The site on VasD, a protein of the type VI secretion system in Enterobacterales, poses a problem of mixed chemistry. Its strands and loops set greasy side chains among hydroxyls and charges of both signs, so a binder must cover the hydrophobic surface without stranding polar groups. The binder here is a 120-residue nanobody, numbered sequentially like the target rather than by an antibody scheme. Nothing here is measured; every structure and outcome is a prediction.

Target sequence: MPQNRQIDLRLNATANLNASASGVAQPVKMCVVELNREGWLPPGLYQGRTCSDISTGGEVIRVTSFIMTPLETRKYQHEVPYEEERWLVVAAEFQSPGVGNGLIQLKSEARKDFNPVILIDGNHMSLLNITKP

Starting nanobody: QVQLVESGGGLVQPGGSLRLSCAASGFTLSDYTISWVRQAPGEGFEWVSSINPAGETADGDSAKGRFTTSRDDAKNTLYLQMSNLQPEDTGVYYCATGGFRFDDPDSDSWGQGTQVTVSS

Folding the sequences together gives this model.
């Protein structure tokens, strides 16, 4: 019997999400792309269309797109085969892009659950270190 | 059955005030971030404000300094208190759960909207 493991990615947006030049928060288009290999990049990355025109197939297992609002929490949940590695690309199409281009790549190792948390604040995404006391 | 119902819209003169309500049924409002959005005739949707489970609010440009978002947990109802209304505030106001796709409103739970008209 094949075993499964859990990917449970949490995205937490602050009140300052995608702030404009005037400092006012704005919603942002985001996507989560699940992949079967490392090193995949969205075809529209360098044109600022990071979450556009992504088709499933080949290395792309699953694509989830949405609009993230300030103060929102979202979860990406997917059961995957226990023995398989997965990679996630989490992208945000920030209006005022900064260093990093609104993209984080994550590795989900085989044979264990994967529960990352990403904080989205201003034009920046960061992976939170969830070290229990 | 999840349902959101907006009310409280109407015709008001410039400088006037309105209080919009969003009554929720089938789920607990305070478990989610809820947003107000609006749509003027012939235009796309504009995010107005959001409130999270802890009661923290974030306001868009159109709301800052003039609109206040609040929630009554006992009534499972969201409010938008609007003041100093101007003709540019005319539109249909919606409350919605989850993240919006501003180019695809079918991806979220929305109410039917309530019309606000600011006209002399």
């Amino acid at each position: 019997m094949p075993q499964n493991r859990q990917i449970d990615l949490r995205l937490n947006a602050t009140a300052n999400l995608n702030a404009s030049a005037s400092g006012v928060a704005q919603p942002v288009k985001m996507c989560v792309v699940e992949l079967n290999r490392e090193g995949w990049l969205p075809p529209g990355l360098y044109q600022g269309r990071t979450c556009s025109d992504i088709s499933t197939g080949g290395e792309v297992i699953r694509v989830t797109s949405f609009i993230m609002t300030p103060l929102e929490t979202r979860k990406y949940q997917h059961e995957v085969p226990y023995e398989e590695e997965r990679w996630l690309v989490v992208a945000a199409e920030f209006q005022s892009p900064g260093v990093g281009n609104g993209l984080i790549q994550l590795k989900s190792e085989a044979r264990k659950d994967f529960n990352p948390v990403i904080l989205i604040d201003g034009n920046h995404m960061s992976l939170l270190n969830i070290t229990k006391p | 059955q999840v349902q959101l119902v907006e009310s409280g819209g109407g015709l008001v003169q410039p400088g006037g005030s309105l209080r919009l309500s969003c009554a929720a049924s089938g789920f607990t409002l305070s478990d989610y971030t809820i947003s107000w959005v609006r749509q003027a005739p012939g235009e796309g949707f504009e995010w107005v404000s959001s409130i999270n489970p802890a009661g923290e609010t974030a306001d868009g440009d159109s709301a800052k300094g003039r609109f206040t978002t609040s929630r009554d947990d006992a009534k499972n109802t969201l409010y938008l208190q609007m003041s100093n209304l101007q003709p540019e505030d005319t539109g249909v106001y919606y409350c919605a759960t989850g993240g919006f796709r501003f180019d695809d409103p079918d991806s979220d739970s929305w109410g039917q909207g309530t019309q606000v008209t600011v006209s002399s």

At the outset, the nanobody's Thr33, Asn52, Glu56 and Ala58 gather around the target's Leu71. Framework Trp47 lies against target Ala25, Pro27 and Pro70, and Asp61 against Val24, while Phe100 of CDR3 meets target Ile67. Each mutant is made from, and compared with, the best design so far, which I call the incumbent.

## Mutant 1: position 33

With valine in place of Thr33 in CDR1, predicted binding is greatly reduced. The threonine hydrogen-bonds to the backbone of target Leu71 and nestles against Leu71 and Glu72. Valine has nearly the same shape but no hydroxyl, and the mutant cannot be placed reliably on the target, which suggests that the hydrogen bond matters.

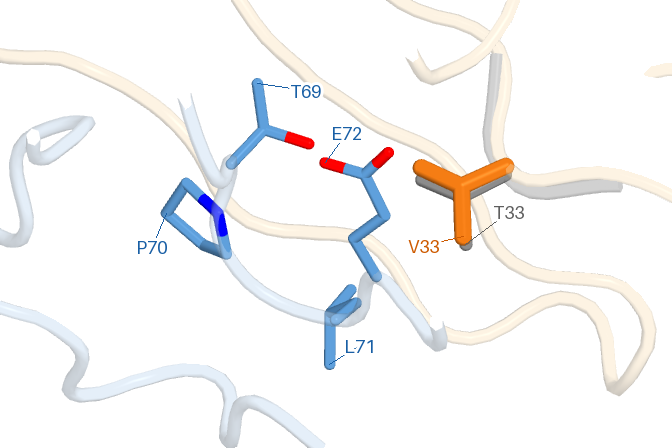
Valine (orange) in place of Thr33 (gray), with target Thr69, Pro70, Leu71 and Glu72 in blue. In every panel, a dashed line is a polar contact in that particular model; the text follows the consensus of the predictions, so the two can differ.

## Mutant 2: position 33

Serine in place of Thr33 makes a poorer predicted binder. It retains the bond to the target's Leu71 backbone and the contact with Glu72, but no longer rests against Leu71. Threonine apparently uses both its hydroxyl and its methyl group, and it stays.

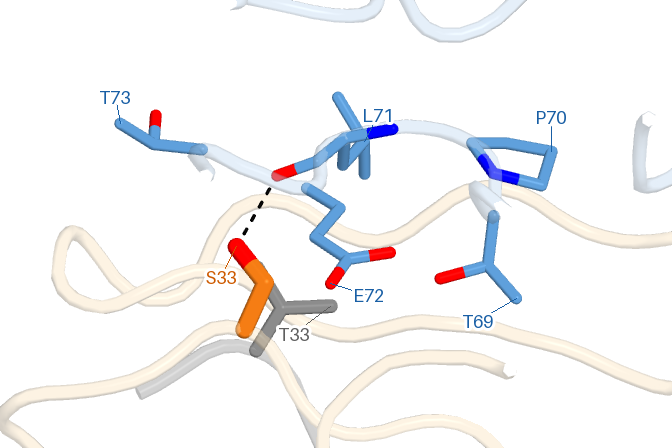
Serine in place of Thr33, beside target residues Thr69 to Thr73.

## Mutant 3: position 108

Glutamate in place of Asp108, in CDR3, leaves predicted binding essentially unchanged. Neither acid makes a persistent contact with the target. The nanobody's Phe100 loses touch with target Ile67, at no evident cost, and the incumbent stands.

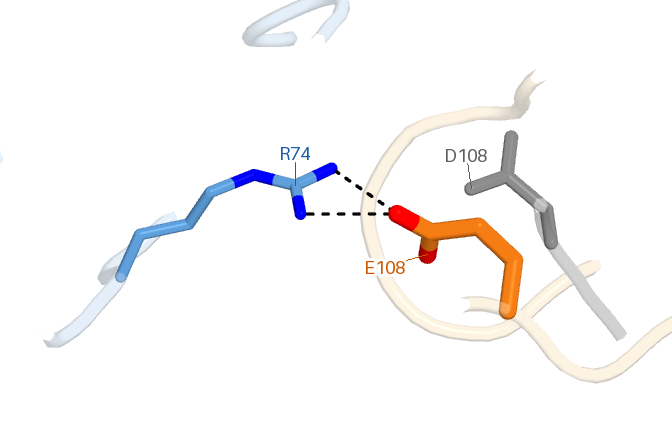
Glutamate in place of Asp108, with target Arg74.

## Mutant 4: position 50

Tyrosine in place of Ser50, in CDR2, is far inferior by the score. The serine only grazes target Thr69, Pro70 and Leu71, and with tyrosine no dependable complex emerges. Such light contact need not mean spare room, and the ring probably crowds this turn of the target.

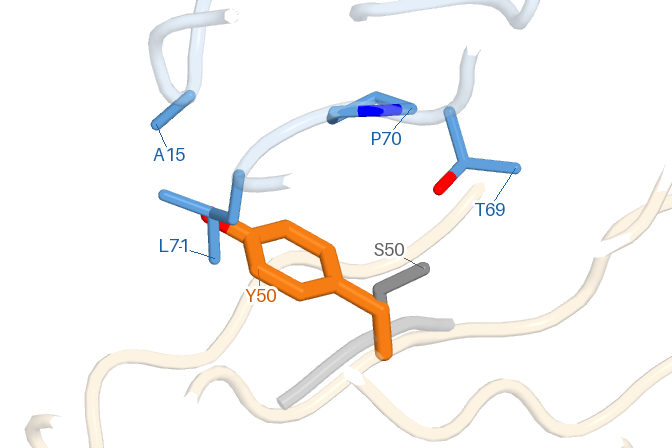
Tyrosine in place of Ser50, laid onto the earlier pose near target Ala15, Thr69, Pro70 and Leu71.

## Mutant 5: positions 99 and 102

With phenylalanine in place of Gly99 and isoleucine in place of Phe102, predicted binding is improved. Both original CDR3 residues merely brush the target. Now Phe99 lies against target Ile67 and Thr69, while Ile102 contacts Lys29, Ser65 and Phe66 and pairs its backbone with that of Ser65. The nanobody's Asp108 also gains a salt bridge to target Arg74.

Isoleucine favors an extended backbone, which may help this pairing, but the credit cannot be divided between the mutations. Both pass into the new incumbent.

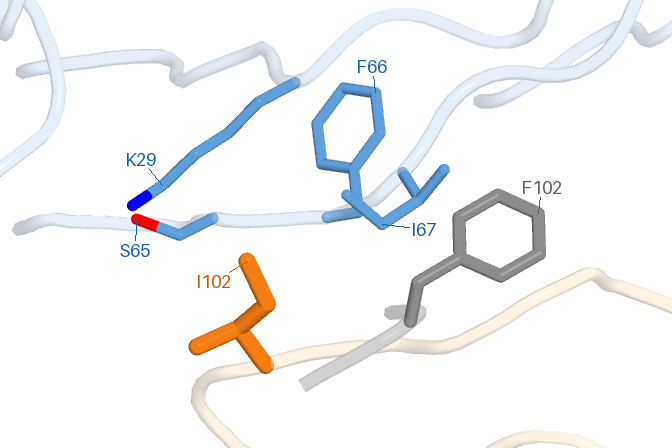
Isoleucine in place of Phe102, with the old binder laid onto the new pose beside target Lys29, Ser65, Phe66 and Ile67.

## Mutant 6: positions 33 and 101

Combining serine in place of Thr33 with asparagine in place of Arg101 gives a mutant that is inferior by the score. Ser33 again keeps the hydrogen bond but gives up the close fit against target Leu71. Arg101 skims the target, and Asn101 has no lasting contact. Elsewhere, Ser50 gains a hydrogen bond to the target's Pro70 backbone, while Ile102 leaves Phe66. Since Ser33 is unfavorable alone, the asparagine need not be at fault.

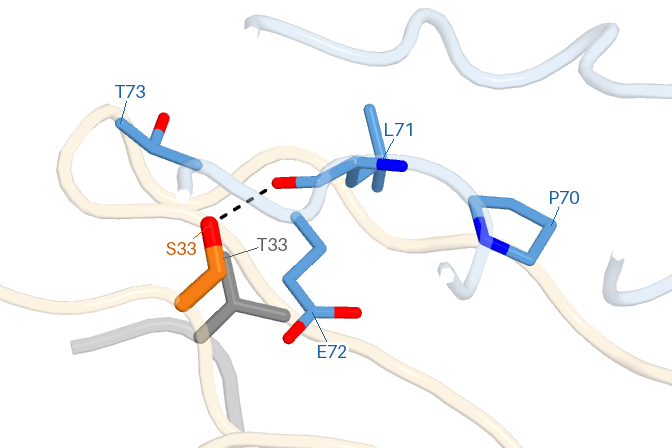
Serine in place of Thr33, with target Pro70, Leu71, Glu72 and Thr73.

## Mutant 7: positions 97 and 103

Glutamate in place of Thr97, together with asparagine in place of Asp103, reduces predicted binding. In this incumbent, Thr97 sits at the fringe of target Glu72, while Asp103 touches Thr64 and hydrogen-bonds to the Ser65 backbone. Neither replacement holds on to the target, and the bridge from Asp108 to target Arg74 disappears. Losing the carboxylate at 103 or adding one near Glu72 could each be responsible.

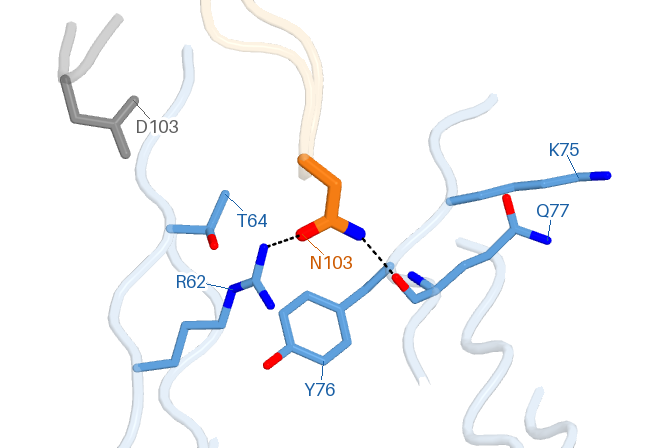
Asparagine in place of Asp103, with the old binder laid onto the new pose near target Arg62, Thr64, Lys75, Tyr76 and Gln77.

## Mutant 8: positions 50 and 99

The mutant with leucine in place of Ser50 and arginine in place of Phe99 is a much poorer predicted binder. Its position on the target is uncertain. Leucine adds bulk near target Pro70, and arginine removes the ring that covers Ile67 and Thr69. Crowding at 50 would agree with the tyrosine result, though either mutation could do the damage.

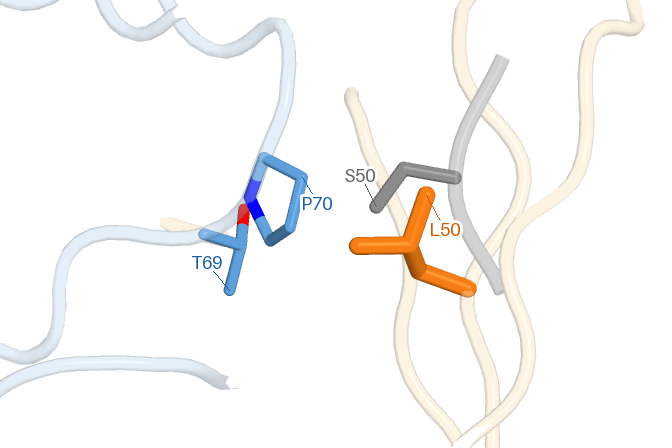
Leucine in place of Ser50, next to target Thr69 and Pro70.

## Mutant 9: position 33

Predicted binding is sharply reduced with histidine in place of Thr33. No trustworthy complex is modelled. Histidine can form hydrogen bonds, but its ring presumably cannot reproduce threonine's compact fit against the target's Leu71 backbone and Glu72.

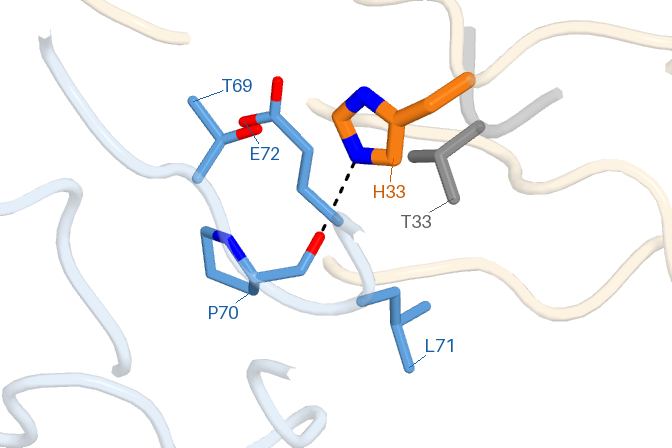
Histidine in place of Thr33, beside target Thr69, Pro70, Leu71 and Glu72.

## Mutant 10: positions 50 and 102

Arginine in place of Ser50 and leucine in place of Ile102 are together far inferior by the score. The mutant finds no settled orientation, so there are no new contacts to read. Another large residue at 50 is a plausible cause. Leucine, branching farther from the backbone than isoleucine, might also disturb the fit along target Ser65 and Phe66.

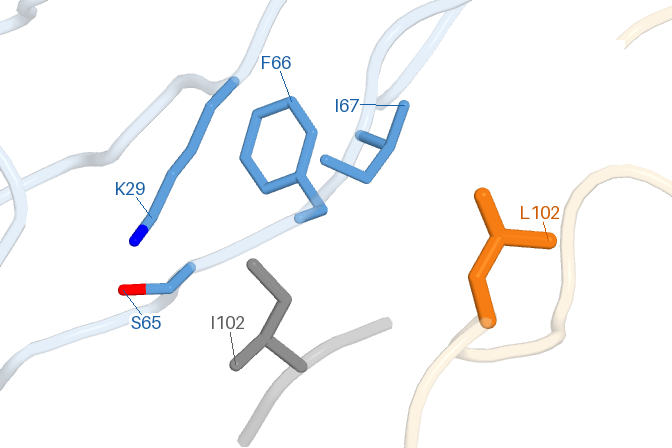
Leucine in place of Ile102, laid onto the earlier pose by target Lys29, Ser65, Phe66 and Ile67.

## Mutant 11: positions 98 and 101

Arginine in place of Gly98, with tyrosine in place of Arg101, yields a better predicted binder. Both old residues make only glancing contact. Arg98 forms a salt bridge with target Glu72 and hydrogen-bonds to Thr69 and the Ile67 backbone. It also lies against target Arg74, where those polar partners probably offset the repulsion of like charges. Tyr101 settles against target Lys75 and Gln77.

The rest of CDR3 engages differently too. Phe100 contacts target Lys75 and hydrogen-bonds through its backbone to Arg74, Ile102 pairs backbones with Lys75, and Asp108 loses its salt bridge. The gain belongs to the two mutations jointly, and this mutant becomes the incumbent.

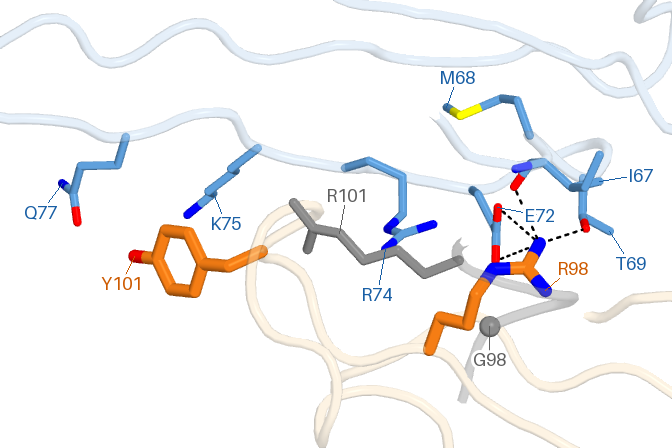
Arginine in place of Gly98 and tyrosine in place of Arg101, among target Ile67, Met68, Thr69, Glu72, Arg74, Lys75 and Gln77.

## Mutant 12: position 99

Glycine in place of Phe99 restores the starting residue and is superior by the score. With Arg98 and Tyr101 present, the phenylalanine no longer covers target Ile67 and Thr69 and only brushes Arg74. Glycine hydrogen-bonds to Arg74 through its backbone, perhaps because its flexibility lets the loop turn to suit. A side chain's value evidently depends on its neighbors, and the glycine is carried forward.

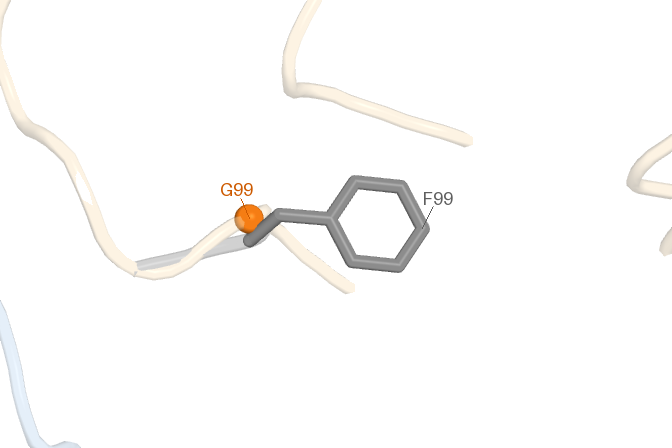
Glycine in place of Phe99, with no target residue close enough to be drawn.

## Mutant 13: positions 101 and 102

With aspartate in place of Tyr101 and tyrosine in place of Ile102, predicted binding is heavily reduced. In the incumbent, Ile102 is surrounded by target Val32, Thr64, Phe66, Arg74, Lys75 and Tyr76. The mutant has no convincing placement. Tyrosine may overfill that niche, while aspartate gives up the ring lying against Lys75 and Gln77.

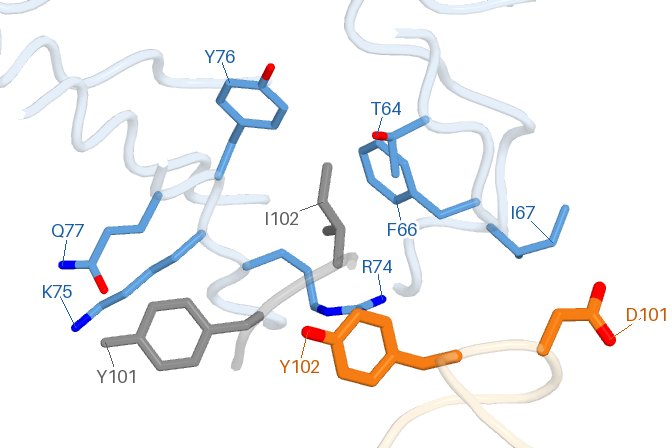
Aspartate in place of Tyr101 and tyrosine in place of Ile102, laid onto the earlier pose near target Thr64, Phe66, Ile67 and Arg74 to Gln77.

## Mutant 14: positions 35 and 102

Isoleucine in place of Ser35, alongside tyrosine in place of Ile102, makes a far poorer predicted binder. Again the complex is ill defined. Ser35 in CDR1 lies just within reach of target Thr69, where a larger residue might clash. Tyr102 is common to this mutant and the previous one, which casts suspicion on it without isolating it.

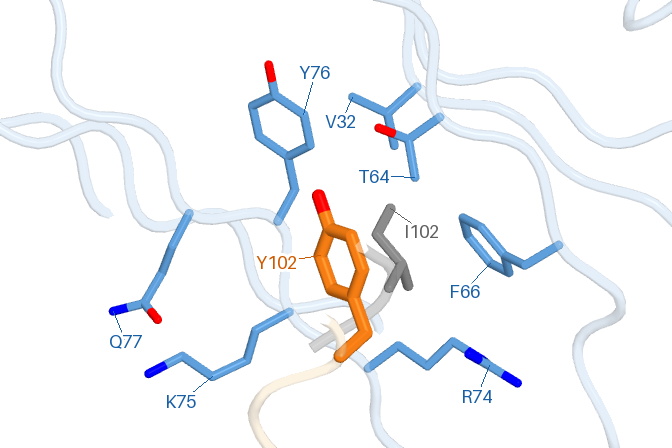
Tyrosine in place of Ile102, among target Val32, Thr64, Phe66 and Arg74 to Gln77.

## Mutant 15: positions 52 and 102

Methionine in place of Asn52 plus phenylalanine in place of Ile102 is markedly inferior by the score. Asn52 in CDR2 rests against target Leu71, but the mutant gives no reliable model in which to judge methionine there. The niche at 102 may again be too tight for a ring, although the starting design accommodates Phe102 with CDR3 arranged differently.

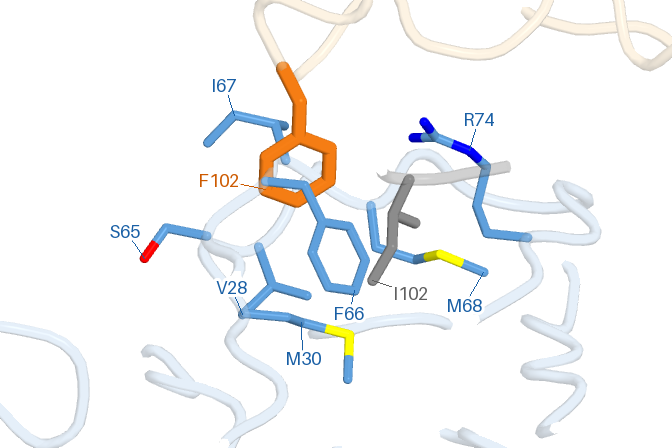
Phenylalanine in place of Ile102, laid onto the earlier pose near target Val28, Met30, Ser65 to Met68 and Arg74.

## What the target asks of a binder

The best design is mutant 12, a far better predicted binder than the start, with a confidently modelled interface. It differs from the start by Arg98, Tyr101 and Ile102.

Final nanobody: QVQLVESGGGLVQPGGSLRLSCAASGFTLSDYTISWVRQAPGEGFEWVSSINPAGETADGDSAKGRFTTSRDDAKNTLYLQMSNLQPEDTGVYYCATRGFYIDDPDSDSWGQGTQVTVSS

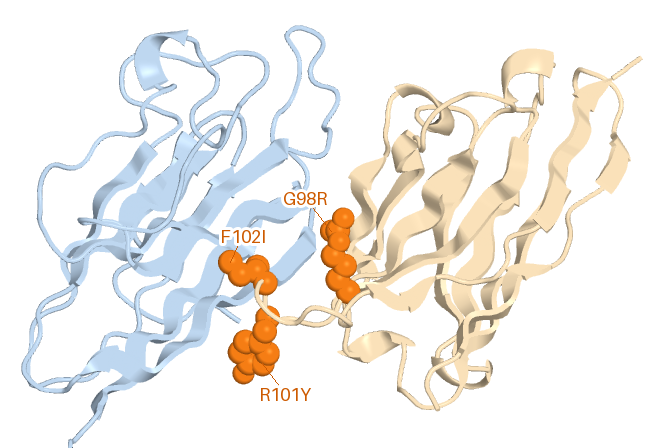
The final complex, with the target pale blue, the nanobody pale orange and the side chains that differ from the start as orange spheres.

The predictions favor a grip on two neighboring patches. Around target Pro70 and Leu71, they favor threonine at nanobody position 33, supplying a hydroxyl and a methyl in a small volume, and a small residue such as serine at 50. Trp47, Asn52, Glu56, Ala58 and Asp61 complete this patch, though none is tested alone.

Along the target's strands, they favor a CDR3 that combines backbone hydrogen bonds with fitted side chains. Arg98 reaches target Glu72, Gly99 and Phe100 offer backbone to Arg74 and Lys75, and the Tyr101 ring lies over Lys75 and Gln77. Ile102 fills the niche by target Val32, Phe66 and Tyr76, and Asp103 hydrogen-bonds to Thr64 and His78.

They disfavor valine, serine or histidine at 33, bulk at 50, and phenylalanine at 99 once Arg98 and Tyr101 are present. Replacing Ile102 also looks risky, especially with a ring, though that evidence comes entirely from double mutants.